The target is a bacterial Nudix hydrolase domain-containing protein: MVTSEDMTPSFSRKIPDGDDRERSVCRHCGFIDYQNPRIVVGSVVVAGDGRLLLCKRAIEPRKGFWTLPAGYLETGEAPEEGAMREAREEANAELKIDRLLAIYSIPRISQVQLLYRAELLNKDKISPGPESADLKLVPWRDIPWPELAFPSVVWALNAWNESKEEAAFAPYTNPQGGL

The starting design is a 72-residue minibinder: GSFLSEEELRQFAREAAEFLLRVFRNNYGAENITRKDLNWARPMYLEEFGMDDEEKRIAREEIEKVIEEFLR

The predicted pose of the binder on its target:
């Protein structure tokens, strides 16, 4: 008889053969659980009339604050595909991805963020998905800076504003003094 | 790379606040920025970076100094 305890994963910390650092290794089968950073994908989304898409968070952290459409990259998808999927899920927004706007790294939470500059294709059809309490299309002058959810949202919007007249540019990174 | 000395954390907090204040100045003008506007920005930095309670206390202190310097 197999009990639930027999099927429970059990890991130990050790240095696998041919490696140079400790990993979590399954005691039953030797599977190595390589712990890699999570990748967030998202977009600064601009409508044809110049307004920017913001999503009001329906979930923690920072529930009720405004953010960009974004979420974790899934296995099997390219980063651009993930950014478009997140926009569909959070805002029913269809995007044309232009280019990579920014790469932000936040090592303390093992996170890398890939943010794209994108055009909104269906501004009259957007609507909040389950994780969005509300949406808005806002001109630059009306961005609610005090109500933005995360520093990376502030960073990305500023990067968009600096790059909006450039067809090509190197992706932005963490601002000076960032972690 | 996620471990910061108190000095490094204060420098990070200072530079982050100065960046946000520059964004506010460029978009609202200095005379239109109030303490209320800036108090809403403070928690933003604390949640995304995985700070513990002591790190949050230190960062808040430094952000407050920068805000006071700006509002003077």
């Amino acid at each position: 008889m197999v009990t639930s305890e027999d099927m429970t994963p059990s890991f130990s910390r050790k240095i696998p053969d041919g490696d140079d650092r400790e990993r979590s290794v399954c005691r039953h089968c030797g599977f190595i659980d390589y712990q890699n950073p999570r990748i967030v994908v998202g977009s600064v989304v601009v409508a044809g009339d110049g307004r920017l898409l913001l999503c009001k968070r329906a979930i923690e952290p920072r529930k009720g604050f405004w953010t960009l459409p974004a979420g974790y990259l899934e296995t099997g998808e390219a980063p651009e595909e993930g950014a478009m999927r997140e926009a569909r899920e959070e805002a029913n927004a269809e995007l044309k991805i232009d280019r990579l706007l920014a790469i932000y790294s936040i090592p303390r939470i093992s996170q890398v963020q890939l943010l794209y500059r994108a055009e909104l294709l269906n501004k009259d059809k957007i609507s909040p998905g389950p994780e969005s309490a509300d949406l808005k299309l806002v001109p630059w002058r009306d961005i609610p800076w005090p109500e933005l959810a995360f520093p990376s949202v502030v960073w990305a919007l500023n990067a968009w504003n600096e790059s909006k007249e450039e067809a090509a540019f190197a992706p932005y990174t963490n601002p000076q003094g960032g972690l | 790379g996620s471990f910061l000395s108190e000095e490094e954390l204060r420098q990070f907090a200072r530079e982050a606040a100065e960046f946000l204040l520059r964004v506010f100045r460029n978009n609202y003008g200095a005379e239109n920025i109030t303490r209320k506007d800036l108090n809403w920005a403070r928690p933003m930095y604390l949640e995304e970076f995985g700070m513990d309670d002591e790190e949050k206390r230190i960062a808040r202190e430094e952000i407050e100094k920068v805000i006071e310097e700006f509002l003077r």

The site on the target combines helical residues (W140, P151, V154, W155, N158), the loop from W145 to F150, and the C-terminal tail from P175 to L179. It also includes I106 on a strand and R62, R108 and I109 in loops. All structures and outcomes here are model predictions, and none comes from an experiment. Every mutation is in the binder, and each mutant is compared with the working design, the best so far. Initially this is the starting design, which cannot be placed reliably on the target.

The first mutant combines F19→K in helix 1 with E48→Q in a loop, neither position having reliable contacts. It is a poorer predicted binder and is set aside. Its placement is also uncertain, so contacts cannot explain the loss.

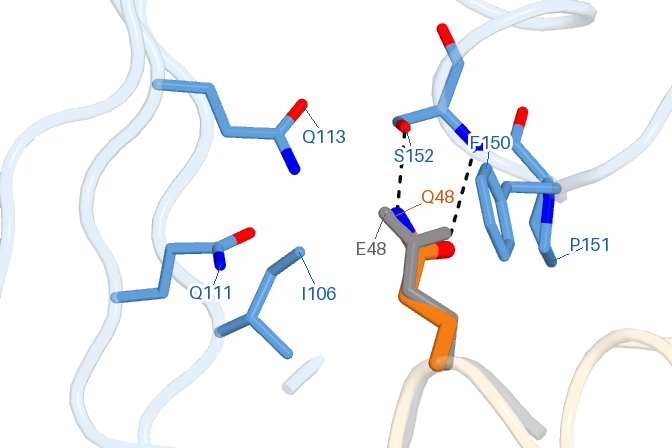
E48→Q near target I106, Q113, F150 and P151, with the old side chain in gray, the new one in orange and target residues in blue. In every panel, a dashed line is a polar contact in that particular model; a bond that most other predictions lack is treated as absent in the text.

E48→D shortens the same loop residue while keeping its charge. Predicted binding is about the same, and the starting design stays. There is still no dependable interface to interpret.

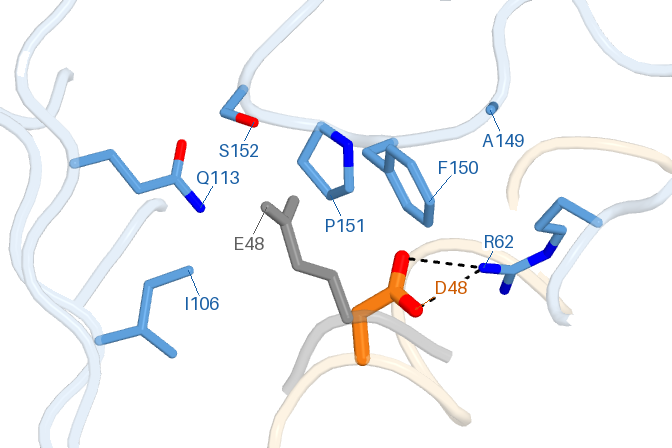
E48→D near target R62, Q113, F150 and P151.

A16→G removes a methyl group, whose contacts are undefined, from helix 1. This is predicted to boost binding and is carried forward. The binder now takes a defined position, with G16 just grazing target Q176 and G177. The lack of a side chain may leave room for the target's tail.

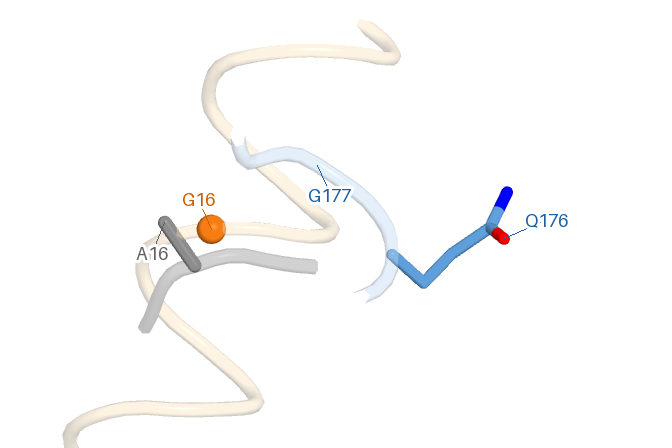
A16→G beside target Q176 and G177.

Next, F19→N is paired with E48→D. In the working design, F19 rests on target W155 and P175, while E48 lies against target I106, F150 and P151 and hydrogen-bonds to Q113 and S152. The mutant is a far poorer predicted binder and is dropped. It has no reliable placement. Loss of the aromatic ring is a plausible cause, although E48→D alone was neutral only in the starting design.

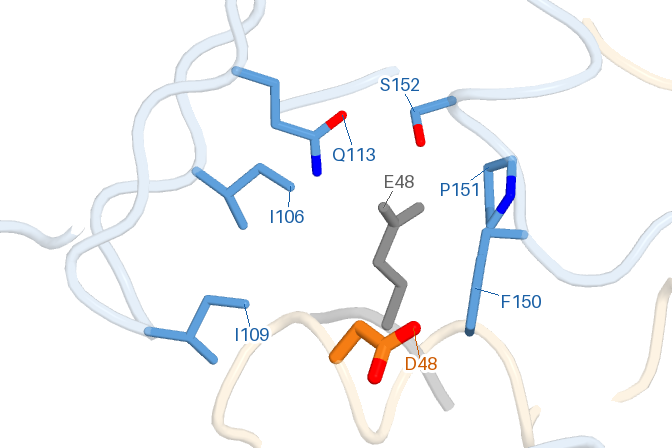
E48→D among target I106, Q113, F150 and S152.

F49→Y adds a hydroxyl to a loop residue that contacts target I106, P151 and W155 and hydrogen-bonds through its backbone to R108. The change is predicted to diminish binding and is not kept. Y49 retains these partners and adds target G178, but binder L4 loses target L179 and binder L20 loses target P151. Accommodating the hydroxyl may disturb nearby nonpolar packing.

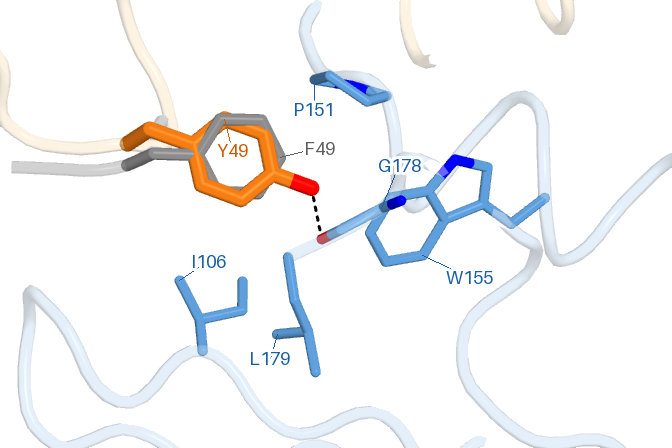
F49→Y with target I106, P151, W155 and G178.

V23→E and N27→A alter successive turns of helix 1. V23 sits against target W145, V154 and N158, and N27 touches target W140 and W145, with a hydrogen bond to W140. Predicted binding falls sharply, and both original residues stay. The mutant cannot be positioned with confidence, perhaps because of a charge on a largely nonpolar patch, the missing hydrogen bond, or both.

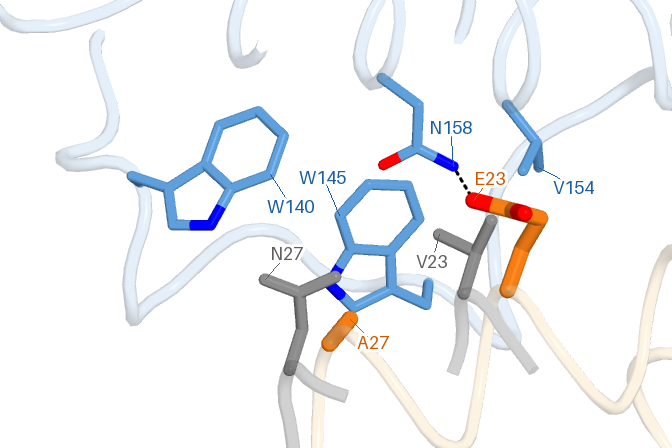
V23→E and N27→A with target W140, W145, V154 and N158.

G16→Y puts a large ring where glycine skims target Q176 and G177. The result is a poorer predicted binder, so glycine remains. Y16 reaches target P151, but binder L20 loses that contact, and binder L4 and Y45 lose interactions with the target's tail. Bulk here seems to displace other contacts.

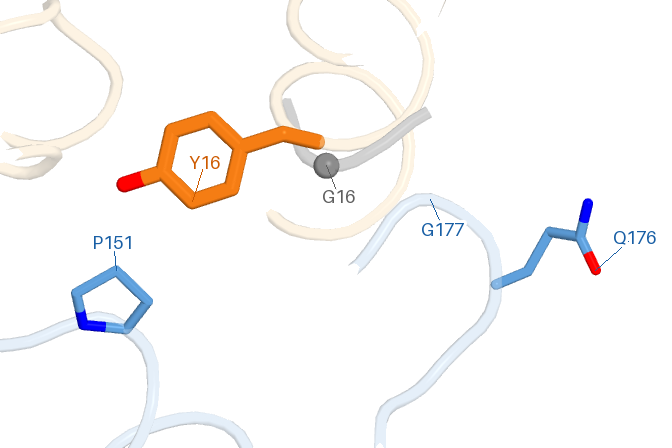
G16→Y near target P151, Q176 and G177.

E15→Q neutralizes a helix 1 residue that touches and hydrogen-bonds to target Q176. Predicted binding hardly changes, and E15 is retained. Q15 keeps the contact without the hydrogen bond, suggesting that this bond contributes little.

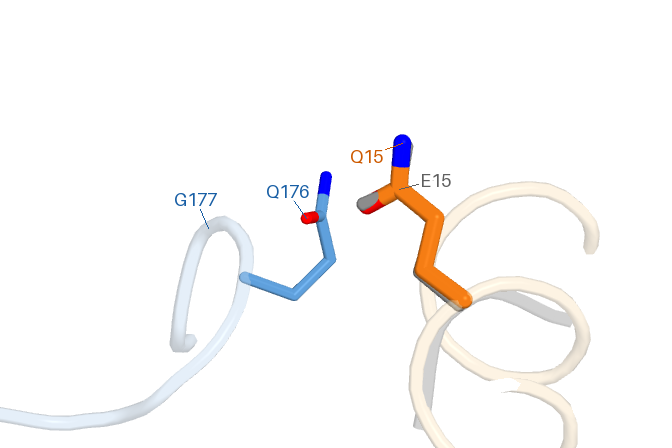
E15→Q beside target Q176 and G177.

E48→G removes the side chain that meets target I106, F150 and P151 and bonds to Q113 and S152. It is predicted to diminish binding and is discarded. The binder's position becomes uncertain, possibly because glycine offers no side-chain packing and loosens the loop.

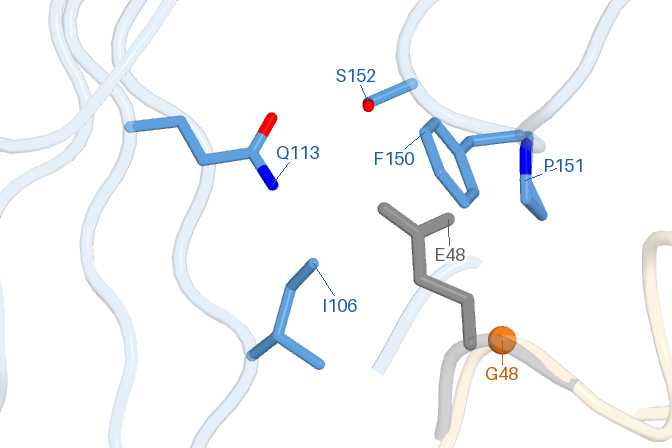
E48→G with target I106, Q113, P151 and S152.

Y28→M replaces a helix 1 ring that leans on target P146. This mutant is a far better predicted binder and becomes the working design. M28 contacts both target W145 and P146, and its flexible, nonpolar chain probably fits them more closely. Elsewhere, binder D37 gains target P146 and binder F12 gains target Q176, while binder Y45 and F49 each lose a hydrogen bond.

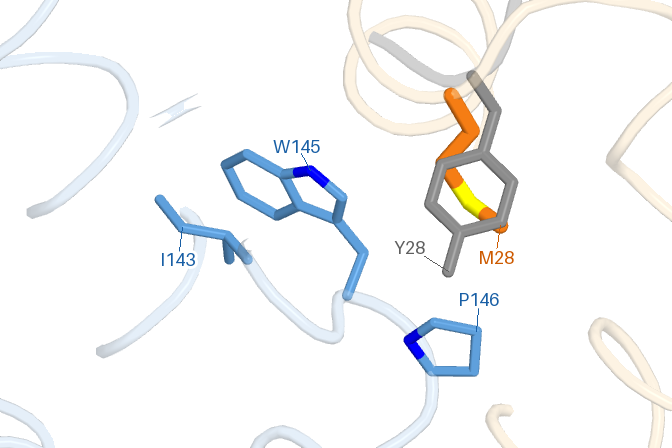
Y28→M with target I143, W145 and P146.

E48→D and F49→Y are then combined. E48 has the contacts described above, and F49 now lies on target P151 and W155. Together they are predicted to diminish binding, and neither is kept. D48 forms a salt bridge with target R62 but gives up I106, Q113 and S152, while Y49 trades target P151 for G178 and L179. The new charge pair apparently does not offset the losses.

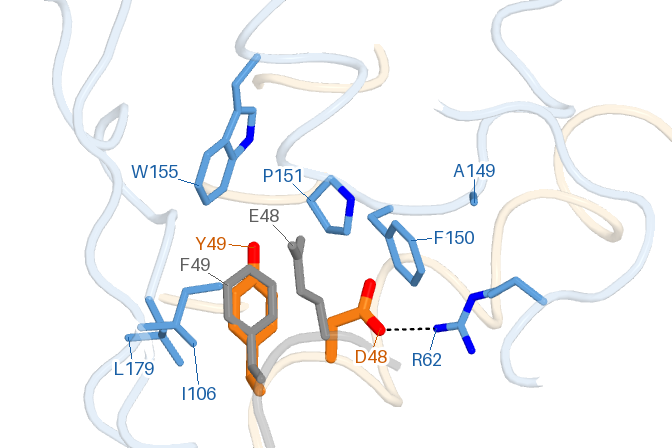
E48→D and F49→Y with target R62, F150, P151, W155 and L179.

S2→T changes a loop residue that brushes target R108, and F12→T removes a helix 1 ring in contact with target Q176 and L179. The pair leaves predicted binding about level and is not adopted. T2 lies against target P107 and R108, with a backbone hydrogen bond to the latter, and T12 meets target G177 and L179. The ring at binder position 12 may be dispensable.

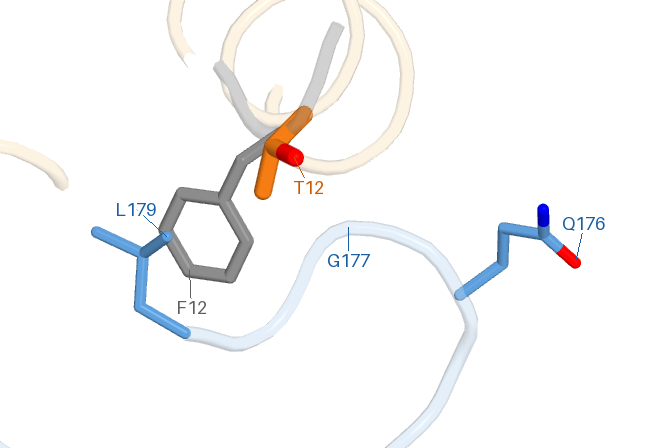
F12→T near target Q176, G177 and L179.

S2→Q lengthens the residue at the fringe of target R108. The predicted effect is negligible, and serine stays. Q2 makes the same glancing contact, consistent with a peripheral position.

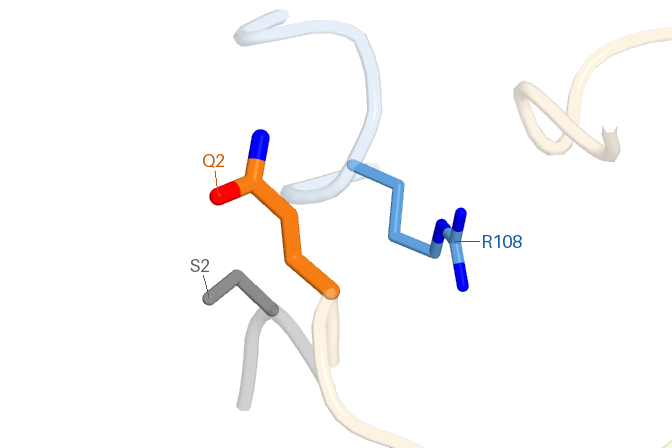
S2→Q beside target R108.

F12→A and E48→S shrink two side chains. F12 touches target Q176 and L179, and E48 still spans target I106, Q113 and F150 to S152. The combination is predicted to boost binding, and both mutations are carried forward. A12 keeps only target L179 and S48 only target P151, while binder S2 and Y45 gain hydrogen bonds to target R108 and G177, respectively. Smaller residues may let the binder settle differently, though neither mutation can be credited alone. The hydrogen bonds of E48 appear unnecessary in this context.

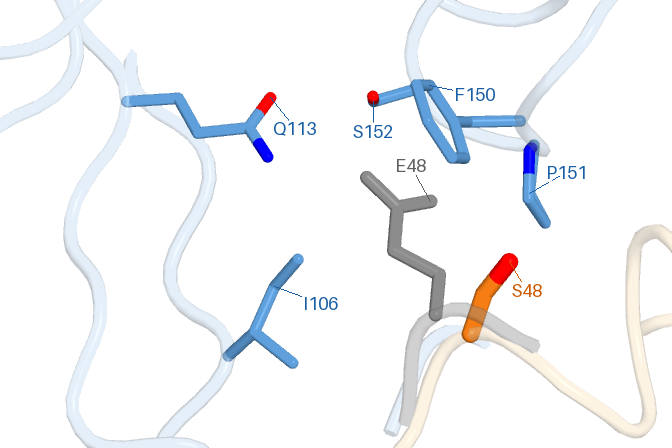
E48→S with target I106, Q113, P151 and S152.

F3→D puts an acid in place of a loop residue in marginal contact with target R108. Predicted binding is essentially unchanged, and F3 remains. Despite its complementary charge, D3 makes no persistent contact with the target, which may explain the lack of effect.

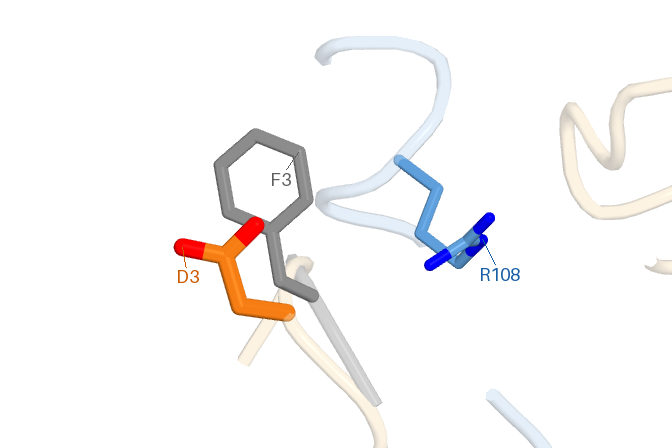
F3→D near target R108.

W40→K and P43→D both lie in helix 2, where W40 rests on target F65 and P43 only grazes target R62. The mutant is a better predicted binder and becomes the working design. K40 lies along target P146 and E147 and forms a salt bridge with E147, while D43 scarcely reaches R62. The salt bridge is a plausible contributor, as is removing a proline from the helix, but their effects are not separated.

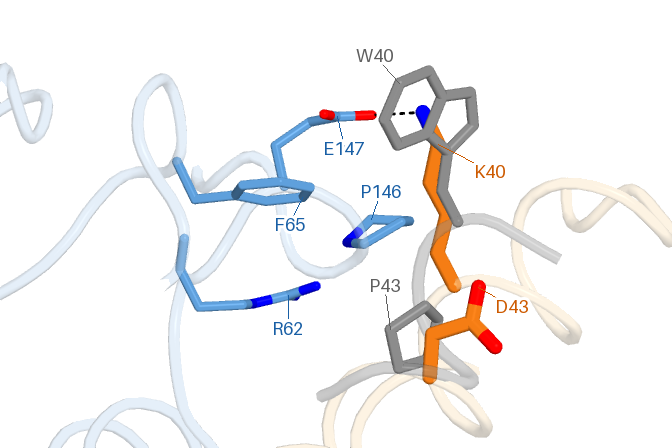
W40→K and P43→D with target R62, F65, P146 and E147.

The best design overall, a far better predicted binder than the start, carries F12→A, A16→G, Y28→M, W40→K, P43→D and E48→S: GSFLSEEELRQAAREGAEFLLRVFRNNMGAENITRKDLNKARDMYLESFGMDDEEKRIAREEIEKVIEEFLR

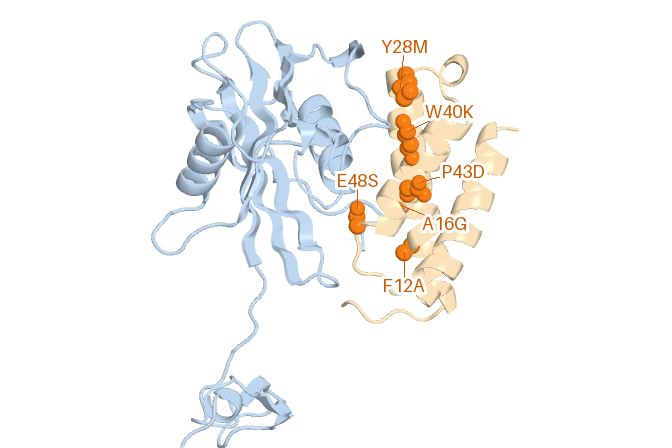
The final complex, with the target in pale blue, the binder in pale orange and side chains that differ from the start as orange spheres.

The predictions favor a binder with a mostly nonpolar face covering target W145, P146, P151, V154 and W155. Binder helix 1 supplies an aromatic F19, hydrophobic L20, V23 and F24, and a flexible M28, the largest predicted gain from a single mutation. Binder M44 and F49 extend this face. Polar contacts surround it: binder N27 hydrogen-bonds to target W140, binder Y45 bonds to the backbone of target G177, and binder K40 and E55 form salt bridges with target E147 and R108, respectively.

Near the target's tail, the predictions favor glycine at binder position 16. Alanine at 12 and serine at 48 are favored as a pair, as are lysine at 40 and aspartate at 43. The predictions argue against tyrosine at 16, 28 or 49 and against glycine at 48. On the evidence of double mutants only, they also disfavor polar residues at 19, and an acid at 23 combined with loss of the amide at 27. The substitutions tried at binder positions 2, 3 and 15 make little difference to predicted binding.